The target is a mobilization protein from Cyanophyceae.

Target sequence: MSISRPKRIVVYVSEAEAKAIKQAAKPTKSASFLRRLGLCPPPVLVSHRDLYSHLSRLNKALADLGERYAATAPDSLLQDLRELHQSNLEIQRTLTPVIQGEDNYDHQDG

Starting antibody Fv, with heavy (HC) and light (LC) chains each numbered sequentially: VH: QVQLQESGPGLVKPSETLSLTCTVSGFSISNYNFHWVRQAPGKGLEWLGVIDKKGSTYYNTPFTSRLTISVDTSKNQFSLKLSSVTAADTAVYYCARGDHGTLDHWGQGTLVTVSS VL: EIVLTQSPDFQSVTPKEKVTITCRASQSVVFFLHWYQQKPDQSPKLLIKHAKRLESGIPSRFSGSGSGTDFTLTINSLEAEDAATYYCQQHFSYPLTFGQGTKLEIK

A model of the two together, with the target as the first chain:
Amino acid sequence: MSISRPKRIVVYVSEAEAKAIKQAAKPTKSASFLRRLGLCPPPVLVSHRDLYSHLSRLNKALADLGERYAATAPDSLLQDLRELHQSNLEIQRTLTPVIQGEDNYDHQDG
Amino acid sequence: QVQLQESGPGLVKPSETLSLTCTVSGFSISNYNFHWVRQAPGKGLEWLGVIDKKGSTYYNTPFTSRLTISVDTSKNQFSLKLSSVTAADTAVYYCARGDHGTLDHWGQGTLVTVSS
Amino acid sequence: EIVLTQSPDFQSVTPKEKVTITCRASQSVVFFLHWYQQKPDQSPKLLIKHAKRLESGIPSRFSGSGSGTDFTLTINSLEAEDAATYYCQQHFSYPLTFGQGTKLEIK
Repeated sequence: MSISRPKRIVVYVSEAEAKAIKQAAKPTKSASFLRRLGLCPPPVLVSHRDLYSHLSRLNKALADLGERYAATAPDSLLQDLRELHQSNLEIQRTLTPVIQGEDNYDHQDG
Repeated sequence: QVQLQESGPGLVKPSETLSLTCTVSGFSISNYNFHWVRQAPGKGLEWLGVIDKKGSTYYNTPFTSRLTISVDTSKNQFSLKLSSVTAADTAVYYCARGDHGTLDHWGQGTLVTVSS
Repeated sequence: EIVLTQSPDFQSVTPKEKVTITCRASQSVVFFLHWYQQKPDQSPKLLIKHAKRLESGIPSRFSGSGSGTDFTLTINSLEAEDAATYYCQQHFSYPLTFGQGTKLEIK
């Protein structure tokens, strides 16, 4: 049994906006696509900005740990710390354009 | 006894390909990373690239289009090819063994002159 | 790319004196900074790895310090055989880079 949907919401769009919405909705119909977006749950519990900050703190901790033992630790351990540090930096690099895109979107009307 | 030895032509014509071989003795090359570093006369050290023990290569940015590093494990050799050379590529070329990010053994170096 | 800038480019030093060479990185290399010695007409030789760890067989008059972006190589009581060019090298990220070198001359 499908859910009954007797209510209608009307959105006025330009021709260019209609084309873009129809393309983004494929292979579904535009109405179904817009309904799913409007009902989408809130963003995840940890924002992209918060995740970036947590990675910065983790990398500071990794650096401090390695610096404390740099003279005595096995070279393989120091290399493992380097790889962890670099992996975190790569995640931060992928977050940077997402965070910048969110900032730009939040500052625009629409 | 760990040893690295560069070999190849000392003179290469402009626009041609510089080709060098590093022969390793005393151990198998499959267990280490191997680097090429060069030094223009009177100048400092310039890192060219590495082939790691898994066979992956990483090249310094100016050389990504011209440089090939490869390995022949059956001969305990790894090699460098640098295409389209100019006088700016005249240098002493070193091969070196990498151990946890350090270059702990170096060849004696070979001078390659690019001249007509 | 991480640029390493050494200071001084050249230094003339009397035997038995203390020599300090610095290496500054354009961004943090944490402690992944190594020092090499190159005597005239010779290949480079590893002196110090990971900023502070003296390689086996290197005289105790050599020491290293620093972390992050600022590093120092120190030679206590310089010997005549220490006349060479010294390079720092980072292994925090590819591409690997060297400093421009510091030439030490004995006077």

Every structure and binding outcome here comes from prediction rather than measurement.

How does swapping F to Q at LC position 92 affect recognition? The phenylalanine rests against target R82, H85, Q86 and L89, and its backbone hydrogen-bonds to R82 and Q86.

Result: Predicted recognition suffers greatly, and the starting design remains the current lead. The variant cannot be placed reliably, so lost ring packing is only a plausible cause.

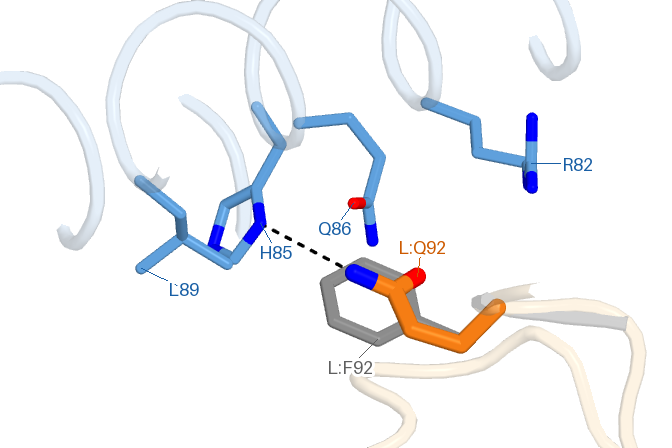
F to Q at LC 92, with the old side chain gray, the new one orange, and target R82, H85, Q86 and L89 blue. These views use one predicted model apiece and draw its polar contacts as dashes; only those that persist from model to model count as bonds in the text.

Which binds more strongly, the current lead or a candidate with F to E at LC position 92, replacing the same ring beside target H85 and L89?

Result: The lead is predicted to be far stronger. The candidate's binding geometry is uncertain, but a charged carboxylate probably substitutes poorly for a broad nonpolar face.

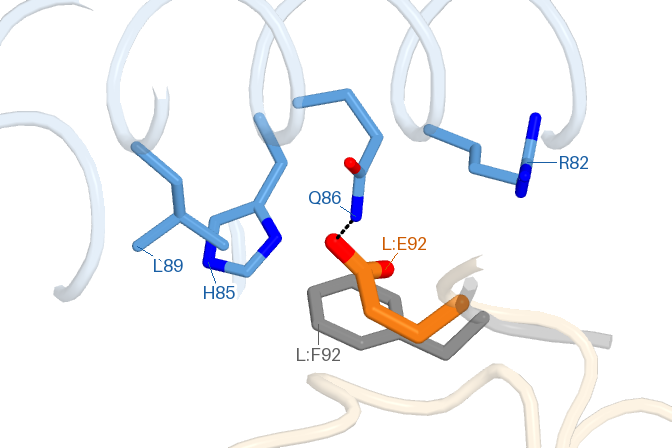
F to E at LC 92, with target R82, H85, Q86 and L89.

Does F to Y at LC position 32, where the ring lies against target L78 and R82, make a weaker binder?

Result: It is predicted to be stronger, in fact, and becomes the current lead. Tyrosine keeps that packing and hydrogen-bonds to the backbone of target L78 and R82. Its hydroxyl likely anchors a ring that already fits the helix.

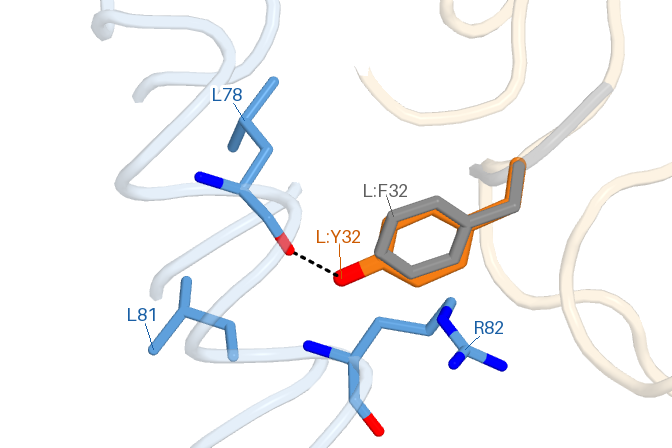
F to Y at LC 32, with target L78, L81 and R82.

If F to L at LC position 92 is the only change, does binding stay the same? In the current lead, this ring meets target H85, Q86 and L89.

Result: No, predicted binding decreases, and phenylalanine stays. No dependable structure emerges, though the outcome suggests that being hydrophobic is not enough here.

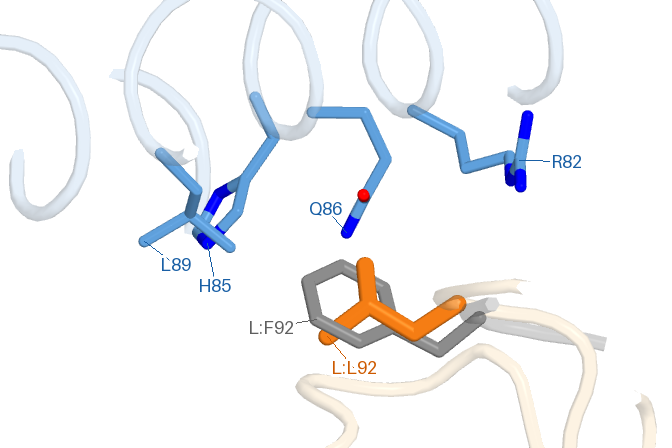
F to L at LC 92, with target R82, H85, Q86 and L89.

What does F to D at LC position 31 do to recognition? The phenylalanine touches target G66, E67 and L78.

Result: Modelled recognition suffers, and the swap is dropped. The binder sits differently, with the aspartate forming a salt bridge to target R82. Lost nonpolar contact and repulsion from target E67 may both disfavor the original arrangement.

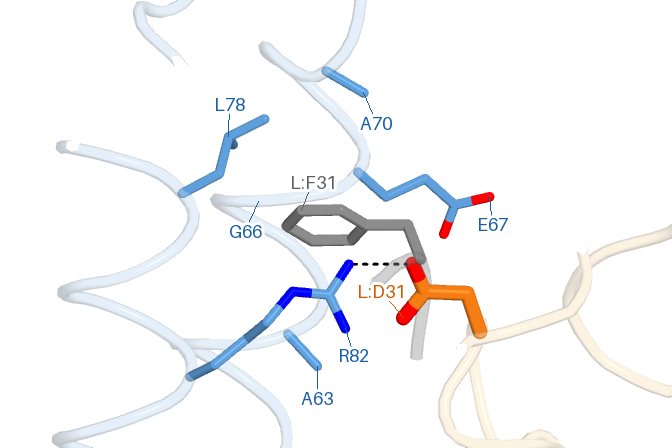
F to D at LC 31, with target A63, G66, E67, A70, L78 and R82.

How does H to Y at HC position 100 rank against the current lead, whose histidine lies along target D75, S76 and Q79?

Result: They look equivalent in prediction, so histidine stays. Tyrosine touches the same residues, suggesting that either ring covers this polar patch adequately.

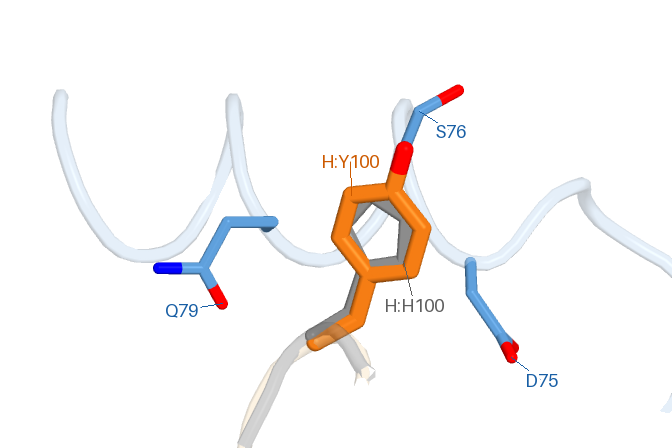
H to Y at HC 100, with target D75, S76 and Q79.

Is binding weaker with R to Y at LC position 53? The arginine forms a salt bridge with target D75, touches A71 and hydrogen-bonds to the backbone of A70, A71 and A73.

Result: Yes, it is predicted to be weaker, and arginine stays. Tyrosine leans on target A70 and A71 without those polar bonds, and LC S67 loses its hydrogen bond to target E67. Packing apparently cannot replace a positive group that grips this loop.

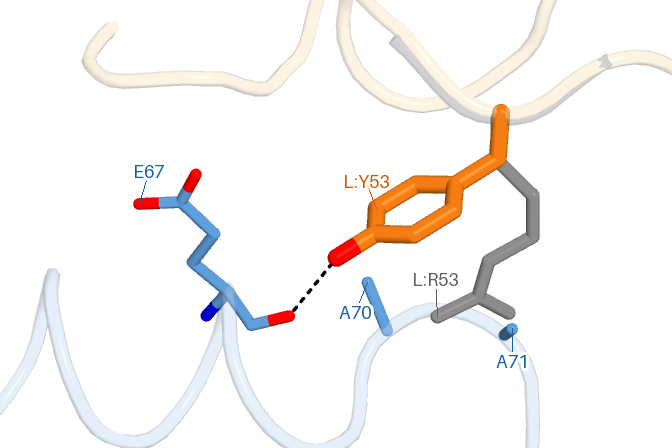
R to Y at LC 53, the old binder overlaid on the new pose, with target E67, A70 and A71.

Does binding hold steady with only F to Y at LC position 92, the ring that contacts target H85, Q86 and L89?

Result: No, computed binding falls, and the lead stands. Tyrosine keeps the backbone hydrogen bonds and still meets target H85 and L89, but no longer packs against Q86. Although LC S67 gains contact with target E67, the added hydroxyl seems to disturb the ring's fit.

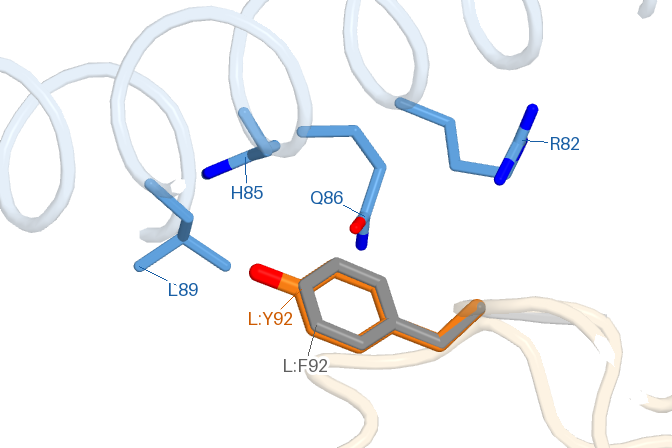
F to Y at LC 92, with target R82, H85, Q86 and L89.

How does recognition respond to F to V at LC position 31, replacing the ring against target G66, E67 and L78?

Result: Predicted recognition improves, making this candidate the current lead. Valine keeps contact with target G66 and E67 and meets A70 instead of L78. LC S67 settles against target E67 and LC H91 against target R82, while LC R53 loses its packing with target A71. A compact nonpolar group may let this region sit closer to the helices.

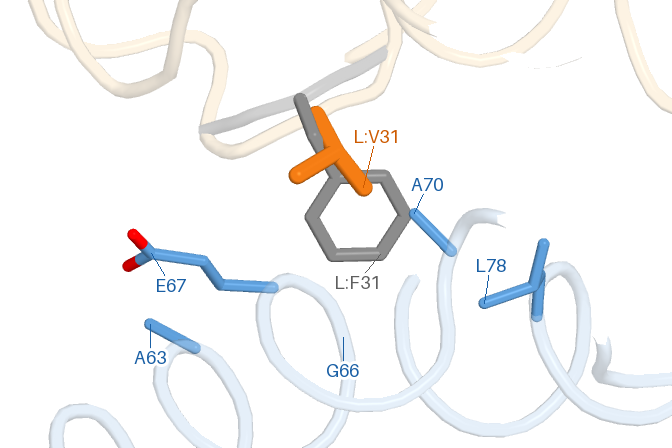
F to V at LC 31, with target A63, G66, E67, A70 and L78.

Which is stronger, this lead or its variant with F to L at LC position 92? The phenylalanine still spans target H85, Q86 and L89, its backbone bonded to R82 and Q86.

Result: The lead, by a wide predicted margin. Leucine retains only the backbone hydrogen bond to target R82 and contact with H85. It probably lacks the reach and flat surface to cover successive helical turns.

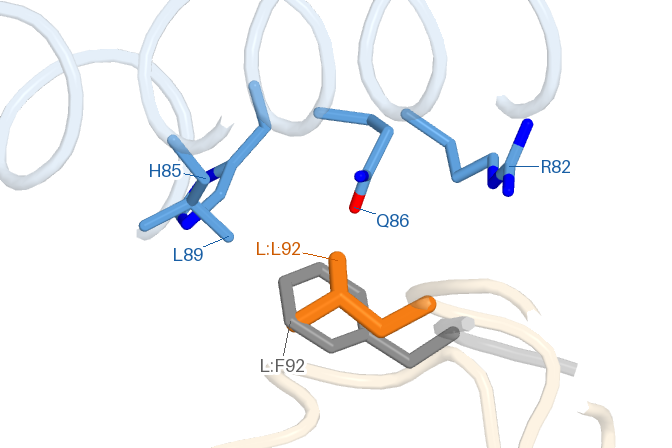
F to L at LC 92, with target R82, H85, Q86 and L89.

Does V to N at LC position 31 weaken binding? The valine nestles against target G66, E67 and A70.

Result: Yes, predicted binding is far weaker, so valine stays. Asparagine hydrogen-bonds to the backbone of target G66 and touches A70, but loses E67. The new bond may not repay the cost of pulling an amide away from water.

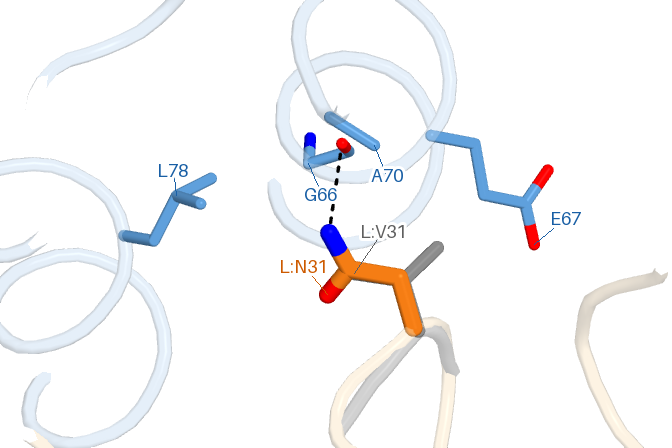
V to N at LC 31, with target G66, E67, A70 and L78.

With G to I at HC position 101 as the sole difference, is binding unchanged? The glycine makes no consistent contact with the target.

Result: No, predicted binding increases, and this becomes the current lead. Isoleucine reaches target Q79. LC H50 gains a hydrogen bond to target D75 and LC R53 again packs against target A71, while LC H91 loses its packing with target R82. Filling unused space, and perhaps stiffening the loop, could explain the gain.

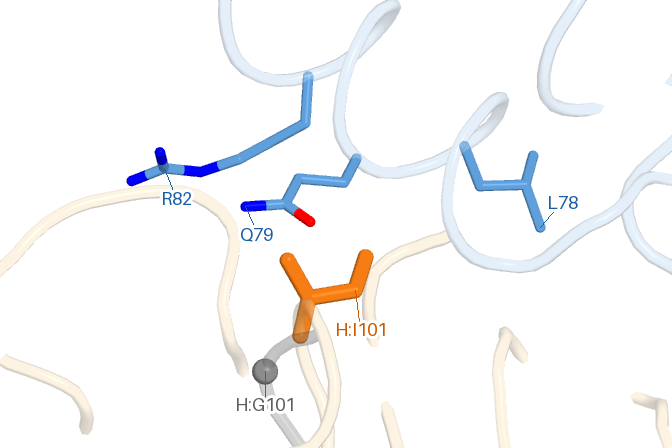
G to I at HC 101, with target L78, Q79 and R82.

What is the effect on recognition of S to D at LC position 93, where serine only grazes target R82 and Q86?

Result: Modelled recognition looks essentially the same, and serine stays. Aspartate rests against target Q86 but forms no salt bridge with R82, which may be why its charge adds little.

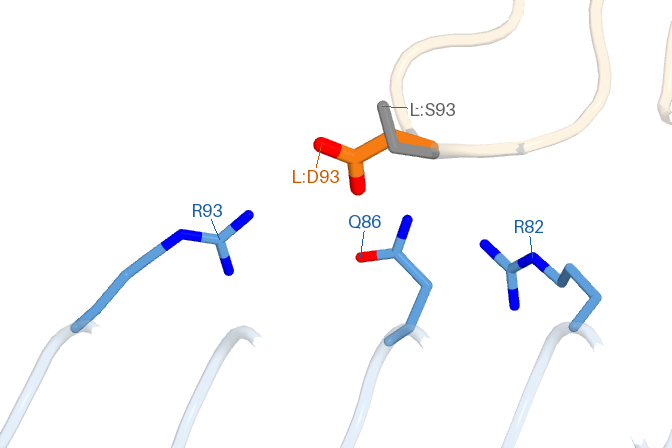
S to D at LC 93, with target R82, Q86 and R93.

Which ranks higher, R to K at LC position 53 or the current lead, whose arginine holds target D75 and the backbone of A70, A71 and A73?

Result: Neither; predicted binding is about equal, and arginine stays. Lysine keeps the target D75 salt bridge, A71 packing and A73 hydrogen bond, but not the bonds to A70 and A71. HC H100 gains a hydrogen bond to target Q79, and LC K49 packs against target D75. Positive charge seems more important than the exact bonding pattern.

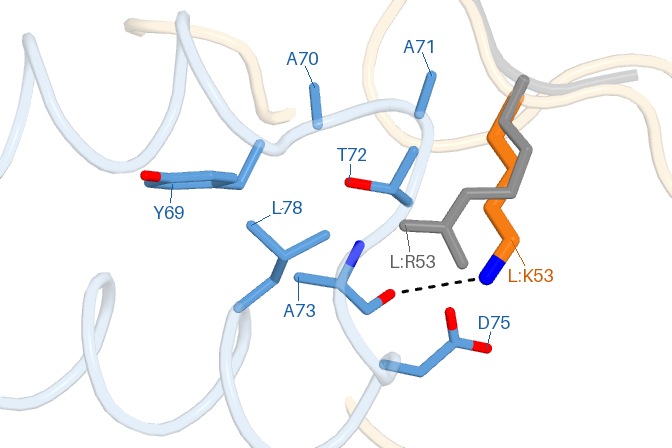
R to K at LC 53, with target Y69 through A73, D75 and L78.

Is the binder weaker with K to Y at LC position 49, a framework site that forms a salt bridge with target D75?

Result: Yes, far weaker in prediction, so lysine stays. Tyrosine hardly reaches target D75, LC H50 loses its hydrogen bond to that residue, and LC K52 loses contact with target A70 and A71. The charge pair likely helps position its neighbors.

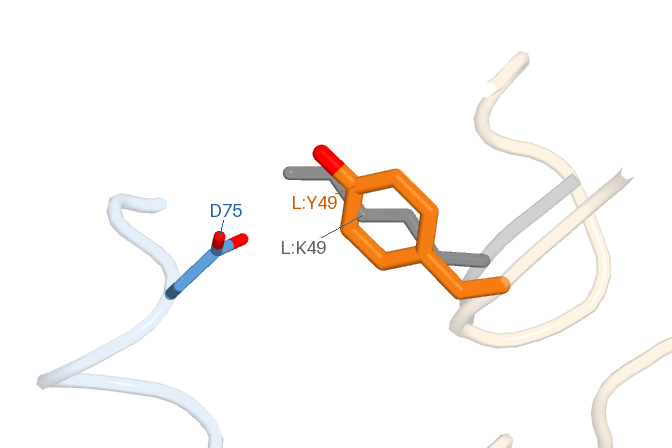
K to Y at LC 49, with target D75.

Does the current lead bind equally well with just R to Y at LC position 53? Its arginine pairs with target D75 and bonds to the backbone of A70, A71 and A73.

Result: No, computed binding decreases, and the swap is dropped. Tyrosine keeps only contact with target A71. LC K49 gains packing with target D75, but LC K52 parts from target A70 and A71. As before, the missing positive side chain is the likely cause.

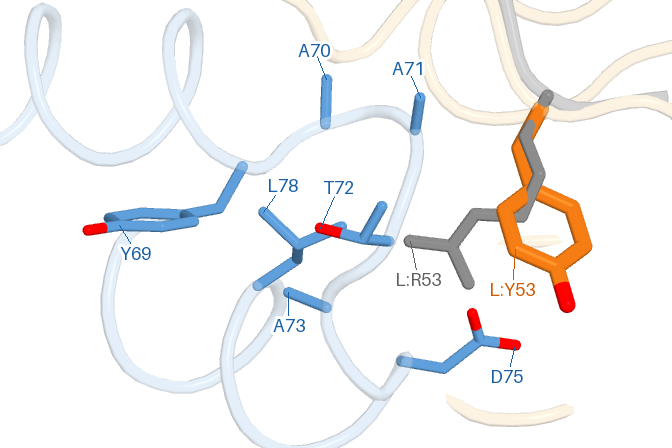
R to Y at LC 53, with target Y69 through A73, D75 and L78.

How does V to F at LC position 31 affect recognition, given that valine touches target G66, E67 and A70?

Result: Predicted recognition suffers, and valine stays. The ring meets target G66, E67 and L78, while LC Y32 loses its packing with target L78 and LC K52 with target A70 and A71. The larger side chain probably crowds out its neighbors.

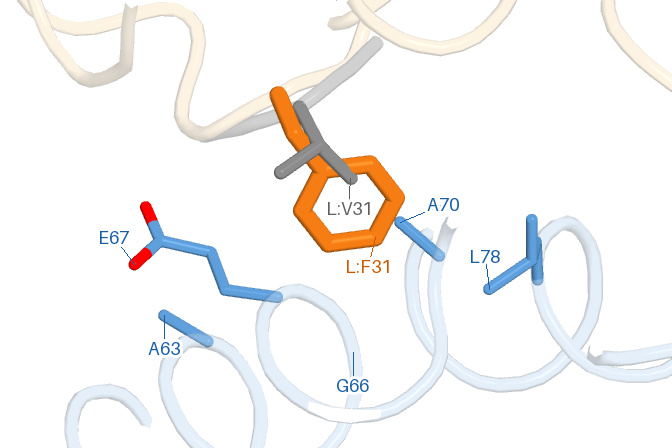
V to F at LC 31, with target A63, G66, E67, A70 and L78.

The best design overall carries F to Y at LC position 32, F to V at LC position 31 and G to I at HC position 101. It is predicted to bind far better than the start, with moderate confidence in the modelled interface.

Its sequence: VH: QVQLQESGPGLVKPSETLSLTCTVSGFSISNYNFHWVRQAPGKGLEWLGVIDKKGSTYYNTPFTSRLTISVDTSKNQFSLKLSSVTAADTAVYYCARGDHITLDHWGQGTLVTVSS VL: EIVLTQSPDFQSVTPKEKVTITCRASQSVVVYLHWYQQKPDQSPKLLIKHAKRLESGIPSRFSGSGSGTDFTLTINSLEAEDAATYYCQQHFSYPLTFGQGTKLEIK

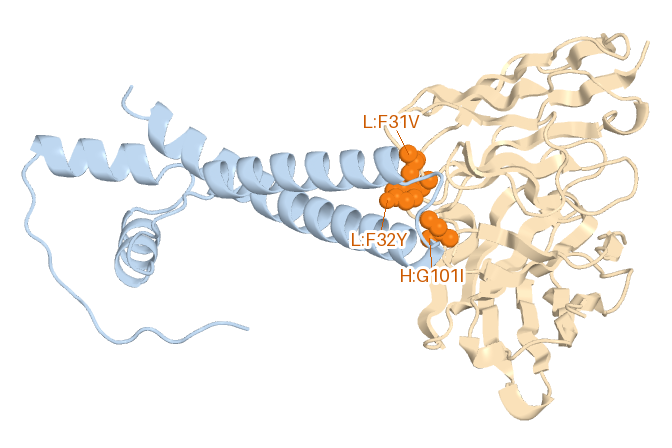
The whole final complex, with the target pale blue, the binder pale orange and side chains that differ from the start as orange spheres.

What does this target want from a binder? The predictions favor phenylalanine at LC 92 against target H85, Q86 and L89, together with positive charge around target D75, supplied by lysine at LC 49 and arginine or lysine at LC 53. They also favor tyrosine at LC 32 to bond with the helix backbone, compact nonpolar valine at LC 31, and isoleucine at HC 101 to reach target Q79. HC 100 accepts histidine or tyrosine, and LC 93 serine or aspartate.

The predictions disfavor tyrosine in place of the positive residues at LC 49 and 53, and bulky, polar or acidic side chains at LC 31. At LC 92 they disfavor every replacement tried, even the closely related leucine and tyrosine.